Researcher: The target is small nuclear ribonucleoprotein E: MSGRKQQVMVQPINVIFKYLQQRTKIQIWLYDNVDCRLEGRIIGFDEYMNVILDDVEEVFYGKKQSQPRNSLGRILLKGDNITLIQPVV

The starting binder is a nanobody, numbered sequentially along its chain: QVQLVESGGGLVQAGGSLRLSCAASGSISNILMMGWYRQAPGKQRELVAAISSGGVTFYADSVKGRFTISRDNAKNTVYLQMNSLKPGDTAVYYCNLLDQAYGRIDEYWGQGTQVTVSS

A model of the two together, with the target as the first chain:
């Protein structure tokens, strides 16, 4: 990944597997909501890059950045709603 | 409401083979993923292999080419064929299942089965 622009990026499924394997805390950028990102850990996925996330929080940016994090627990996130997945250090 | 029972562990010499089985029973709705994890004493549990609902398989680098995950959908059973075993494969192996029921995602773990590889 090399661009500054927010673009729809299809993550290779093997990268998703690596995040699951390493129990990496990750951040997900959503396709239709640039003011909100999800943080959590991947605990499962399928070949369509639908992901099962656990310990999920909504984290707010931009106009909503004053809002506190919102805990969502465990969710299934469809791959077509995912713009980008990246680790959180 | 789902139970996972692992079997097939044991003691084997290096270079040998074992086949693990994990039978899922109970109120299974829609299996999203099954996998095998392992944990050696004093180490973190690590994912070894996974199989998606569509049958696509994934492996940790440390086991690629030696281990094969497979599933029998009719029996809700997942297998791990372990070949060319090394002492470093010694661990308790756990089965994991993700099931989607009634808008919820449930995660289940088996009790574990010991695999010991002697040099």
């Amino acid at each position: 990944m090399s661009g500054r622009k927010q673009q729809v990026m299809v993550q290779p499924i093997n990268v998703i597997f690596k995040y699951l394997q390493q129990r990496t805390k990750i951040q997900i950028w959503l396709y239709d909501n640039v003011d909100c990102r999800l943080e959590g850990r991947i605990i499962g996925f399928d070949e369509y890059m639908n992901v099962i996330l656990d310990d999920v929080e909504e984290v707010f940016y931009g106009k909503k950045q004053s809002q506190p994090r919102n805990s969502l627990g465990r969710i299934l996130l469809k791959g077509d709603n995912i713009t980008l997945i990246q680790p959180v250090v | 409401q789902v139970q996972l029972v692992e079997s097939g562990g044991g003691l084997v010499q290096a270079g040998g083979s074992l086949r693990l089985s994990c039978a899922a029973s109970g109120s299974i709705s829609n299996i999203l993923m099954m996998g095998w994890y392992r944990q050696a004493p004093g180490k973190q549990r690590e994912l070894v292999a996974a199989i998606s609902s569509g049958g696509v398989t994934f492996y940790a680098d440390s086991v690629k080419g030696r281990f094969t995950i497979s599933r029998d959908n009719a029996k809700n059973t997942v297998y791990l064929q372990m070949n060319s075993l090394k002492p470093g494969d010694t661990a308790v192996y756990y089965c994991n299942l993700l099931d989607q029921a009634y808008g919820r995602i449930d995660e289940y773990w088996g009790q574990g089965t010991q695999v010991t590889v002697s040099s």

Where does it sit?

Modeller: Structures and outcomes here are all computed, not measured. The target site spans helical I13, F17, L20 and Q21, strand residues including I43 to D46, I52, I75 and L76, and loop residues R23, E47 and R74. The binder's framework L47 and CDR2 F58 lie against the helix, while L32 and M33 in CDR1 and L98 and I105 in CDR3 cover the strands. Binder S52 hydrogen-bonds to target E47, and binder E107 forms a salt bridge with target R74.

Researcher: What does L98→F + D106→G + E107→L do in CDR3?

Modeller: Predicted binding is about the same, so the starting design remains the incumbent. F98 keeps the leucine's contacts with target I43 and I52 and adds G44. Position 106 only grazes target R74 either way. L107 gives up the salt bridge but also ends a like-charge approach to target D54, so gains and losses may cancel.

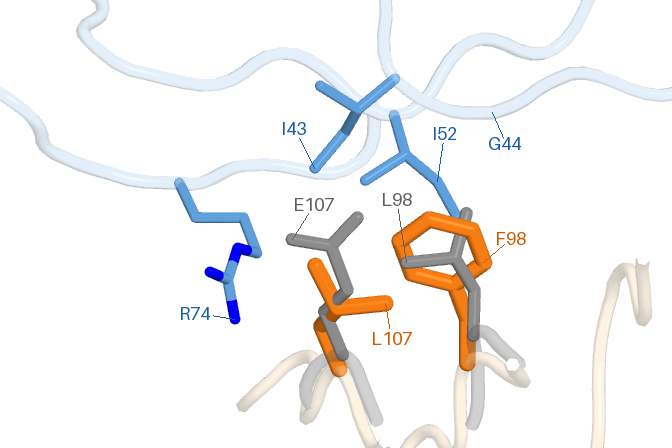
L98→F and E107→L near target I43, I52 and R74, with old side chains gray, new ones orange and target residues blue. In every panel, a dashed line is a polar contact in that particular model; a bond that most other predictions lack is treated as absent in the text.

Researcher: And L32→I, in CDR1?

Modeller: It is computed to be neutral. Both isomers rest on target I52. Binder G54 gains a backbone hydrogen bond to target E47, while binder M33 loses target G44. The incumbent stays.

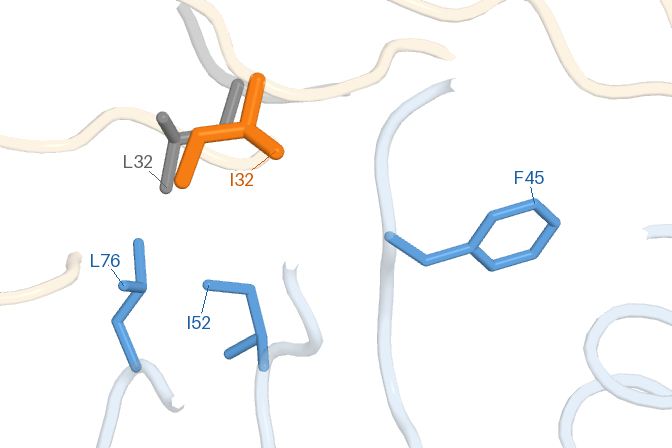
L32→I beside target F45, I52 and L76.

Researcher: How about L98→I + E107→R?

Modeller: This is a poorer predicted binder. I98 still touches target I43 and I52. R107 settles against target I43, but the salt bridge is gone and a positive charge replaces the partner of target R74, which is the likelier cost.

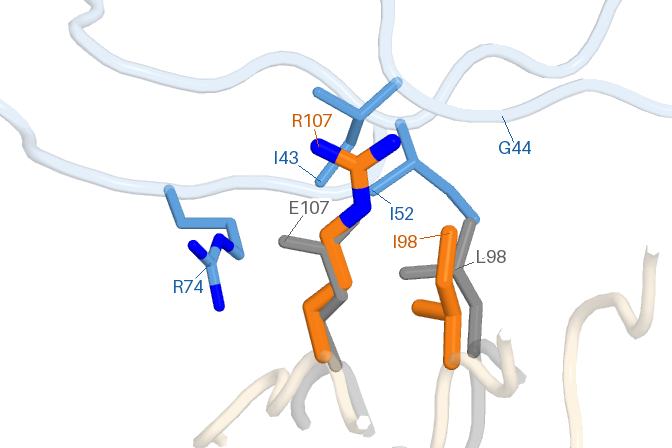
L98→I and E107→R with target I43, I52 and R74.

Researcher: What about F58→W in CDR2?

Modeller: The mutation is computed to be favorable, and this design becomes the incumbent. Phenylalanine touches target I13, F17 and F45. Tryptophan gives up I13, keeps the aromatic pair and extends to D46 and E47. Its larger ring system probably helps by covering more surface.

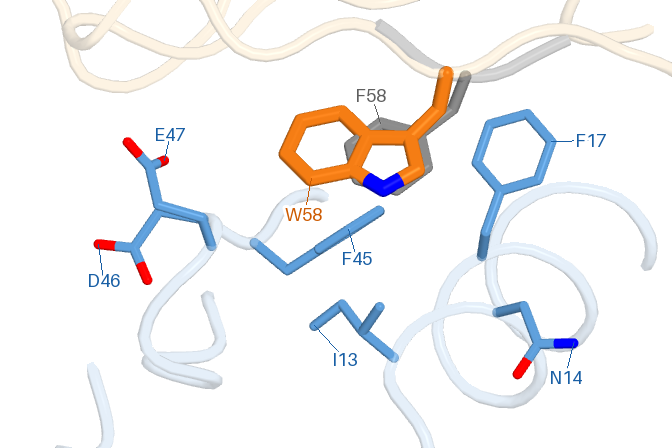
F58→W among target I13, F17, F45, D46 and E47.

Researcher: With W58 in place, what does S52→T + I105→V + D106→A do?

Modeller: It is a far poorer predicted binder. T52 preserves the hydrogen bond to target E47, and A106 remains peripheral. The shorter V105 loses target I75, and binder W58 loses target D46 and E47. Thinner packing in both places may explain the drop, though no single mutation can be blamed.

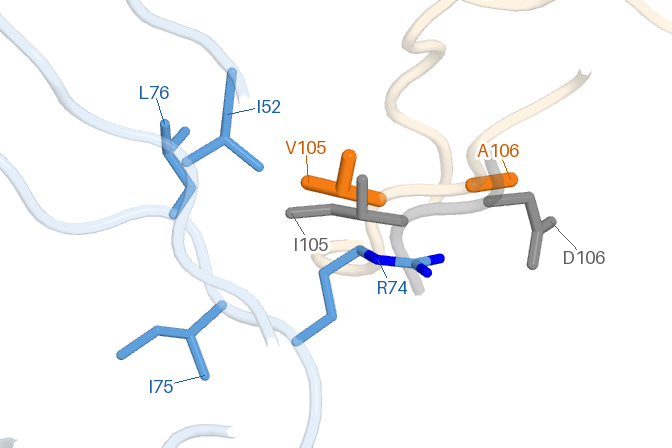
I105→V and D106→A by target I52, R74, I75 and L76.

Researcher: And Y59→R + I105→W?

Modeller: The pair is computed to be unfavorable. Position 59 hardly reaches target F17 with either residue. W105 retains its backbone hydrogen bond to target R74 but no longer nestles against R74 and I75, and binder E107 loses its salt bridge. Binder L32 gains target G44, F45 and D46, apparently too little to compensate.

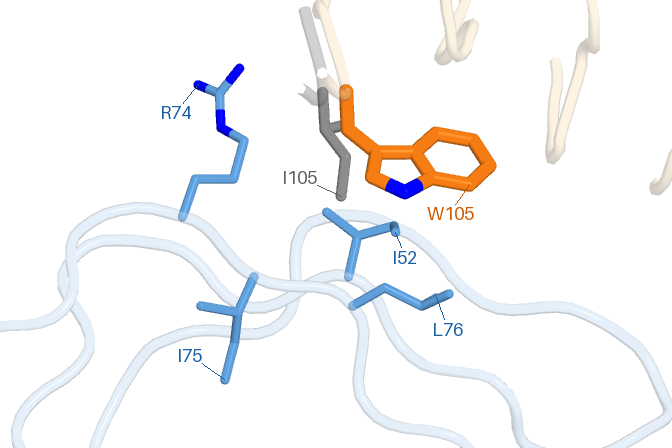
I105→W with target I52, R74, I75 and L76.

Researcher: How does S52→R + Y59→Q + D106→V fare?

Modeller: It gives a poorer predicted binder. R52 trades serine's hydrogen bond to target E47 and contact with D46 for contact with F45, which binder M33 and W58 both lose. Q59 drifts off the target, and V106 stays marginal. New polar bonds form at target Q21 and R23, but the bulky arginine may disrupt the central packing.

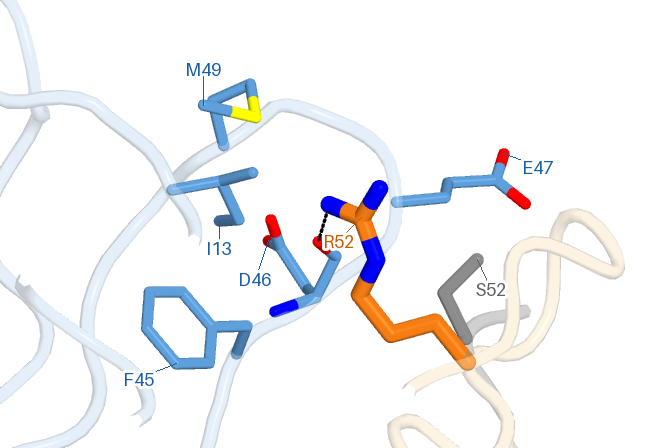
S52→R near target F45, D46 and E47.

Researcher: What happens with W58→F + D106→E?

Modeller: This is computed to be unfavorable. F58 regains target I13 but lets go of D46 and E47, while E106, like the aspartate, only skims target R74. That fits tryptophan's wider reach being useful in this setting.

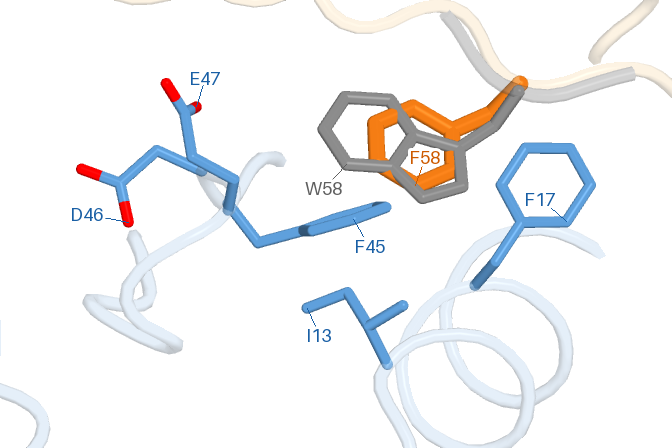
W58→F with target I13, F17, F45, D46 and E47.

Researcher: And G54→I, in CDR2?

Modeller: It is computed to be strongly unfavorable. Glycine sits at the fringe of target E47, and with isoleucine no reliable binding arrangement emerges. The loop may need glycine's backbone freedom, or lack room for a branched side chain.

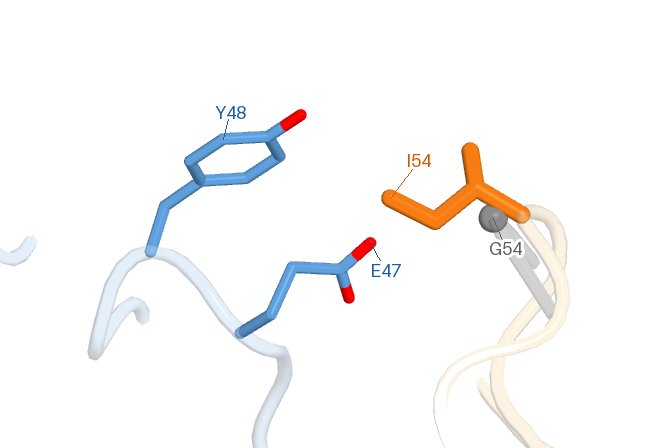
G54→I superimposed on the incumbent's pose, near target E47 and Y48.

Researcher: What of M33→L + G54→S + V56→Y?

Modeller: The design is a poorer predicted binder. S54 gains a hydrogen bond to target E47, and Y56 leans on that residue as valine does. L33 keeps target G44 but loses F45, which flexible methionine reaches. That loss, or giving up the glycine, may outweigh new framework contacts with target L20 and Q21.

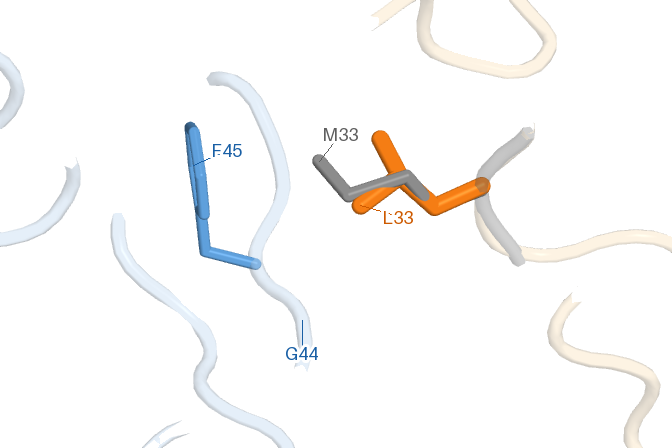
M33→L against target G44 and F45.

Researcher: And G54→M + V56→P?

Modeller: Together they are computed to be strongly unfavorable. Both original residues border target E47, but the variant cannot be placed with confidence. Replacing glycine and adding a rigid proline could each distort CDR2.

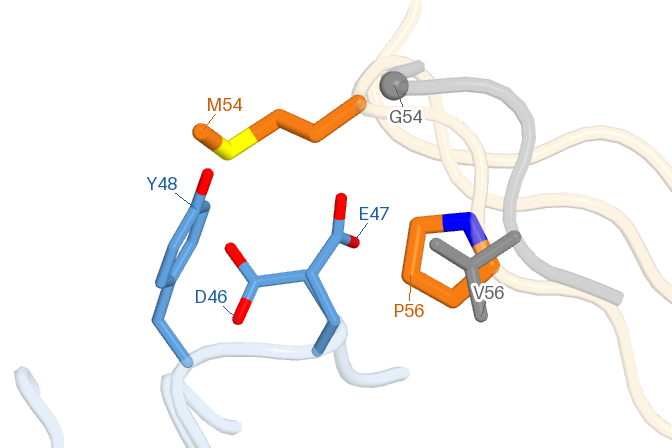
G54→M and V56→P overlaid on the incumbent's pose, by target D46, E47 and Y48.

Researcher: How does S52→T + G54→S + E107→Y compare?

Modeller: It is a much poorer predicted binder, with no dependable pose. The mutations alter both binder S52, which bonds to target E47, and its glycine neighbor, and remove the acid that pairs with target R74. Their shares cannot be separated.

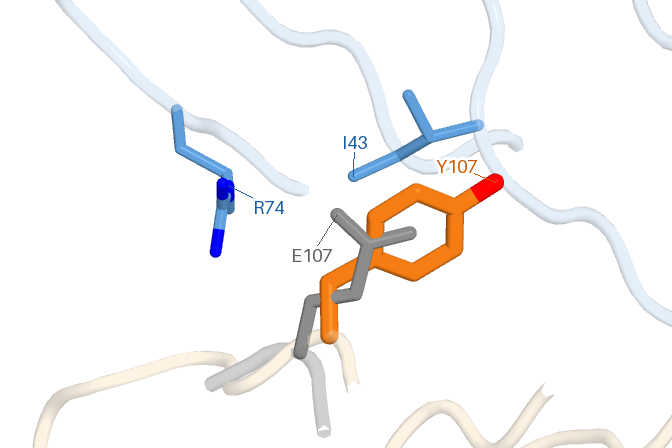
E107→Y with target I43 and R74.

Researcher: What about V56→A + L98→I + E107→D?

Modeller: The prediction is essentially unchanged, and the incumbent stays. A56 still meets target E47, and I98 still meets target I43 and I52. The shorter D107 keeps the salt bridge to target R74 without approaching D54. Since I98 is tolerated here, R107 looks more responsible for the earlier L98→I + E107→R result.

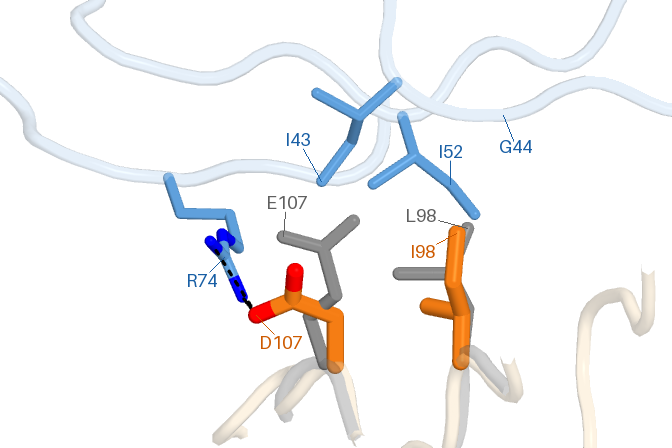
L98→I and E107→D beside target I43, I52 and R74.

Researcher: And L32→I + L98→R + E107→P?

Modeller: The combination is computed to be highly unfavorable, and its placement is uncertain. I32 alone is neutral in the starting design, so suspicion falls on CDR3. R98 would bring a charge against hydrophobic target I43 and I52, while P107 removes the salt bridge and constrains the backbone.

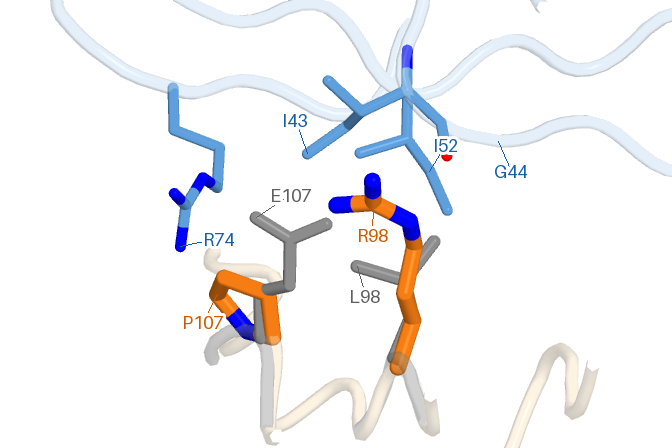
L98→R and E107→P mapped onto the incumbent's pose, near target I43, I52 and R74.

Researcher: What does W58→F + L98→Y give?

Modeller: A far poorer predicted binder, lacking a trustworthy pose. F58 elsewhere still docks against target F17 and F45, as F98 does against target I43 and I52. Tyrosine's hydroxyl may suit that nonpolar patch badly, though it is not isolated here.

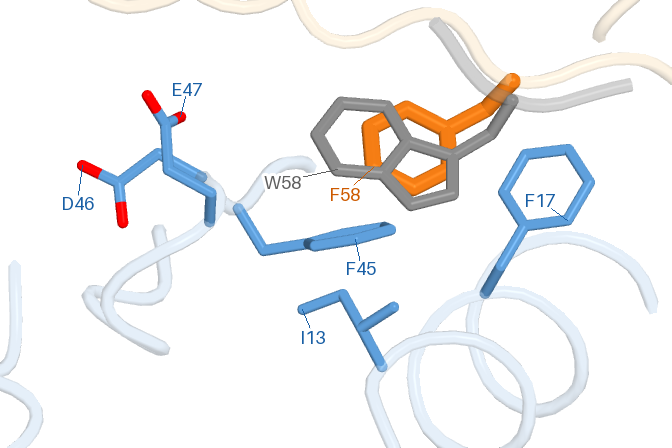
W58→F by target I13, F17, F45, D46 and E47.

Researcher: And S53→G + G55→Y, in CDR2?

Modeller: This is a better predicted binder and becomes the incumbent. Neither position touches the target consistently, before or after. In the framework, binder Y37 gains contact with target L20, and binder L47 a backbone hydrogen bond to target Q21. Those also appear in the poorer M33→L + G54→S + V56→Y design, so contacts alone do not explain the gain.

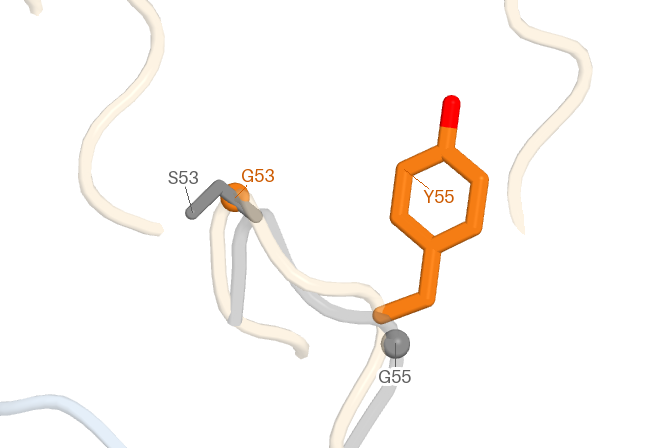
S53→G and G55→Y, with no target residue close enough to draw.

Researcher: Carrying G53 and Y55 forward, what does I105→Q do?

Modeller: It is computed to be strongly unfavorable, leaving no convincing pose. Isoleucine fits among target I52, I75, L76 and the side of R74. A polar amide there would probably shed water without finding good partners.

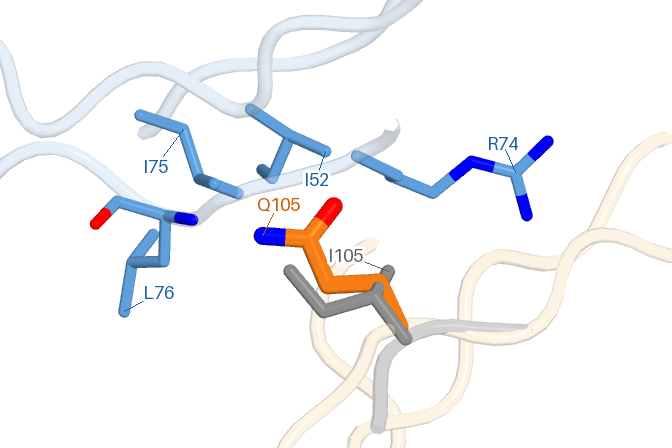
I105→Q superimposed on the incumbent's pose, among target I52, R74, I75 and L76.

Researcher: How about L32→F + V56→G + W58→F?

Modeller: The set is computed to be favorable, making a new incumbent. Where L32 touches only target I52, F32 spreads across G44, F45, D46, N50, I52 and L76. G56 largely withdraws from target E47. F58 now matches the incumbent's tryptophan, reaching target I13, F17, F45, D46 and E47. The broad reach of F32 is the likeliest benefit, but it is not tested alone.

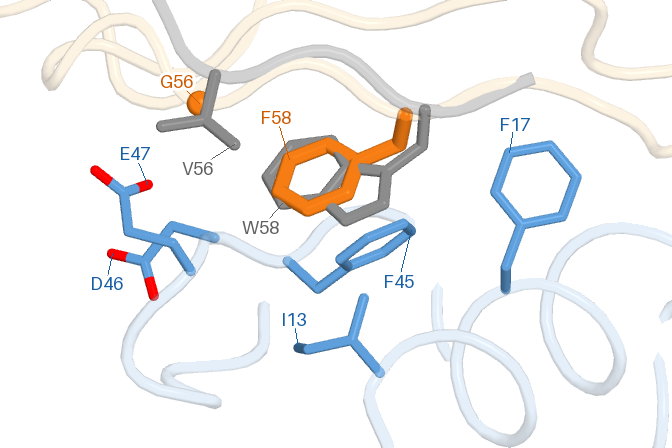
V56→G and W58→F near target I13, F17, F45, D46 and E47.

Researcher: And L98→P on that design?

Modeller: It is a much poorer predicted binder, with no well-defined complex. Proline would probably lose leucine's reach to target I43 and I52, and its missing backbone NH may disturb the base of CDR3.

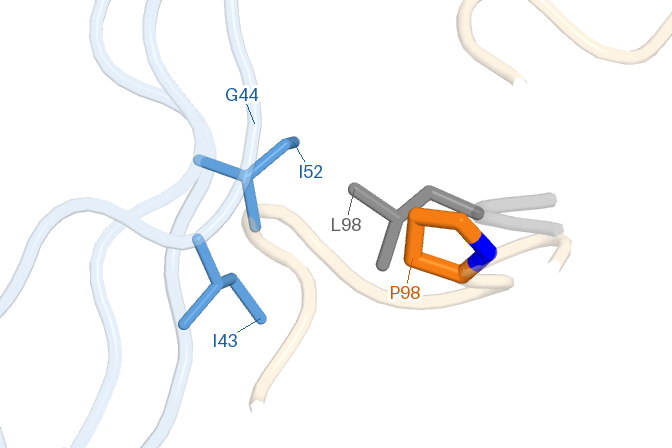
L98→P overlaid on the incumbent's pose, beside target I43, G44 and I52.

Researcher: Which design comes out best overall?

Modeller: The one carrying L32→F + S53→G + G55→Y + V56→G, with position 58 back at phenylalanine. It is a far better predicted binder than the start, with a confidently modelled interface. Its sequence is: QVQLVESGGGLVQAGGSLRLSCAASGSISNIFMMGWYRQAPGKQRELVAAISGGYGTFYADSVKGRFTISRDNAKNTVYLQMNSLKPGDTAVYYCNLLDQAYGRIDEYWGQGTQVTVSS

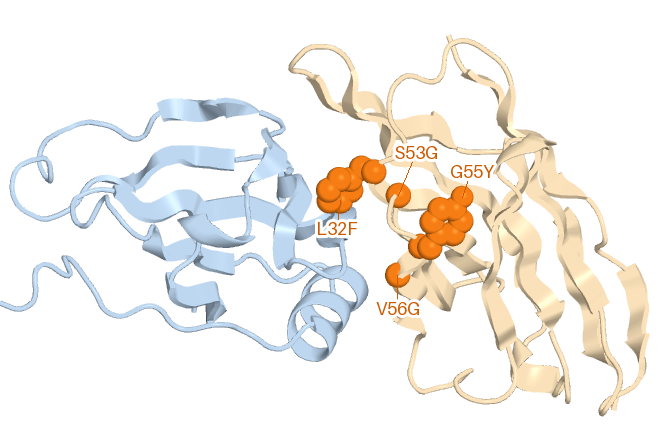
The final complex, with the target pale blue, the binder pale orange and side chains that differ from the start as orange spheres.

Researcher: So what does this target want from a binder?

Modeller: The predictions favor broad hydrophobic cover of its strands, from binder F32, M33, a leucine-like residue at 98 and isoleucine at 105. They favor an aromatic at 58 against target F17 and F45, with the choice of ring depending on its surroundings, and framework Y37 and L47 along the helix.

At the polar edges, they favor binder S52 bonding to target E47, with glycine kept at 54. An acid at 107 suits target R74, although one design loses it without net cost. Position 106 contributes little contact.

They disfavor proline at 98, glutamine at 105 and isoleucine at 54. Combined mutations also suggest avoiding polar groups at 98, arginine at 52 or 107, and smaller or bulkier replacements at 105.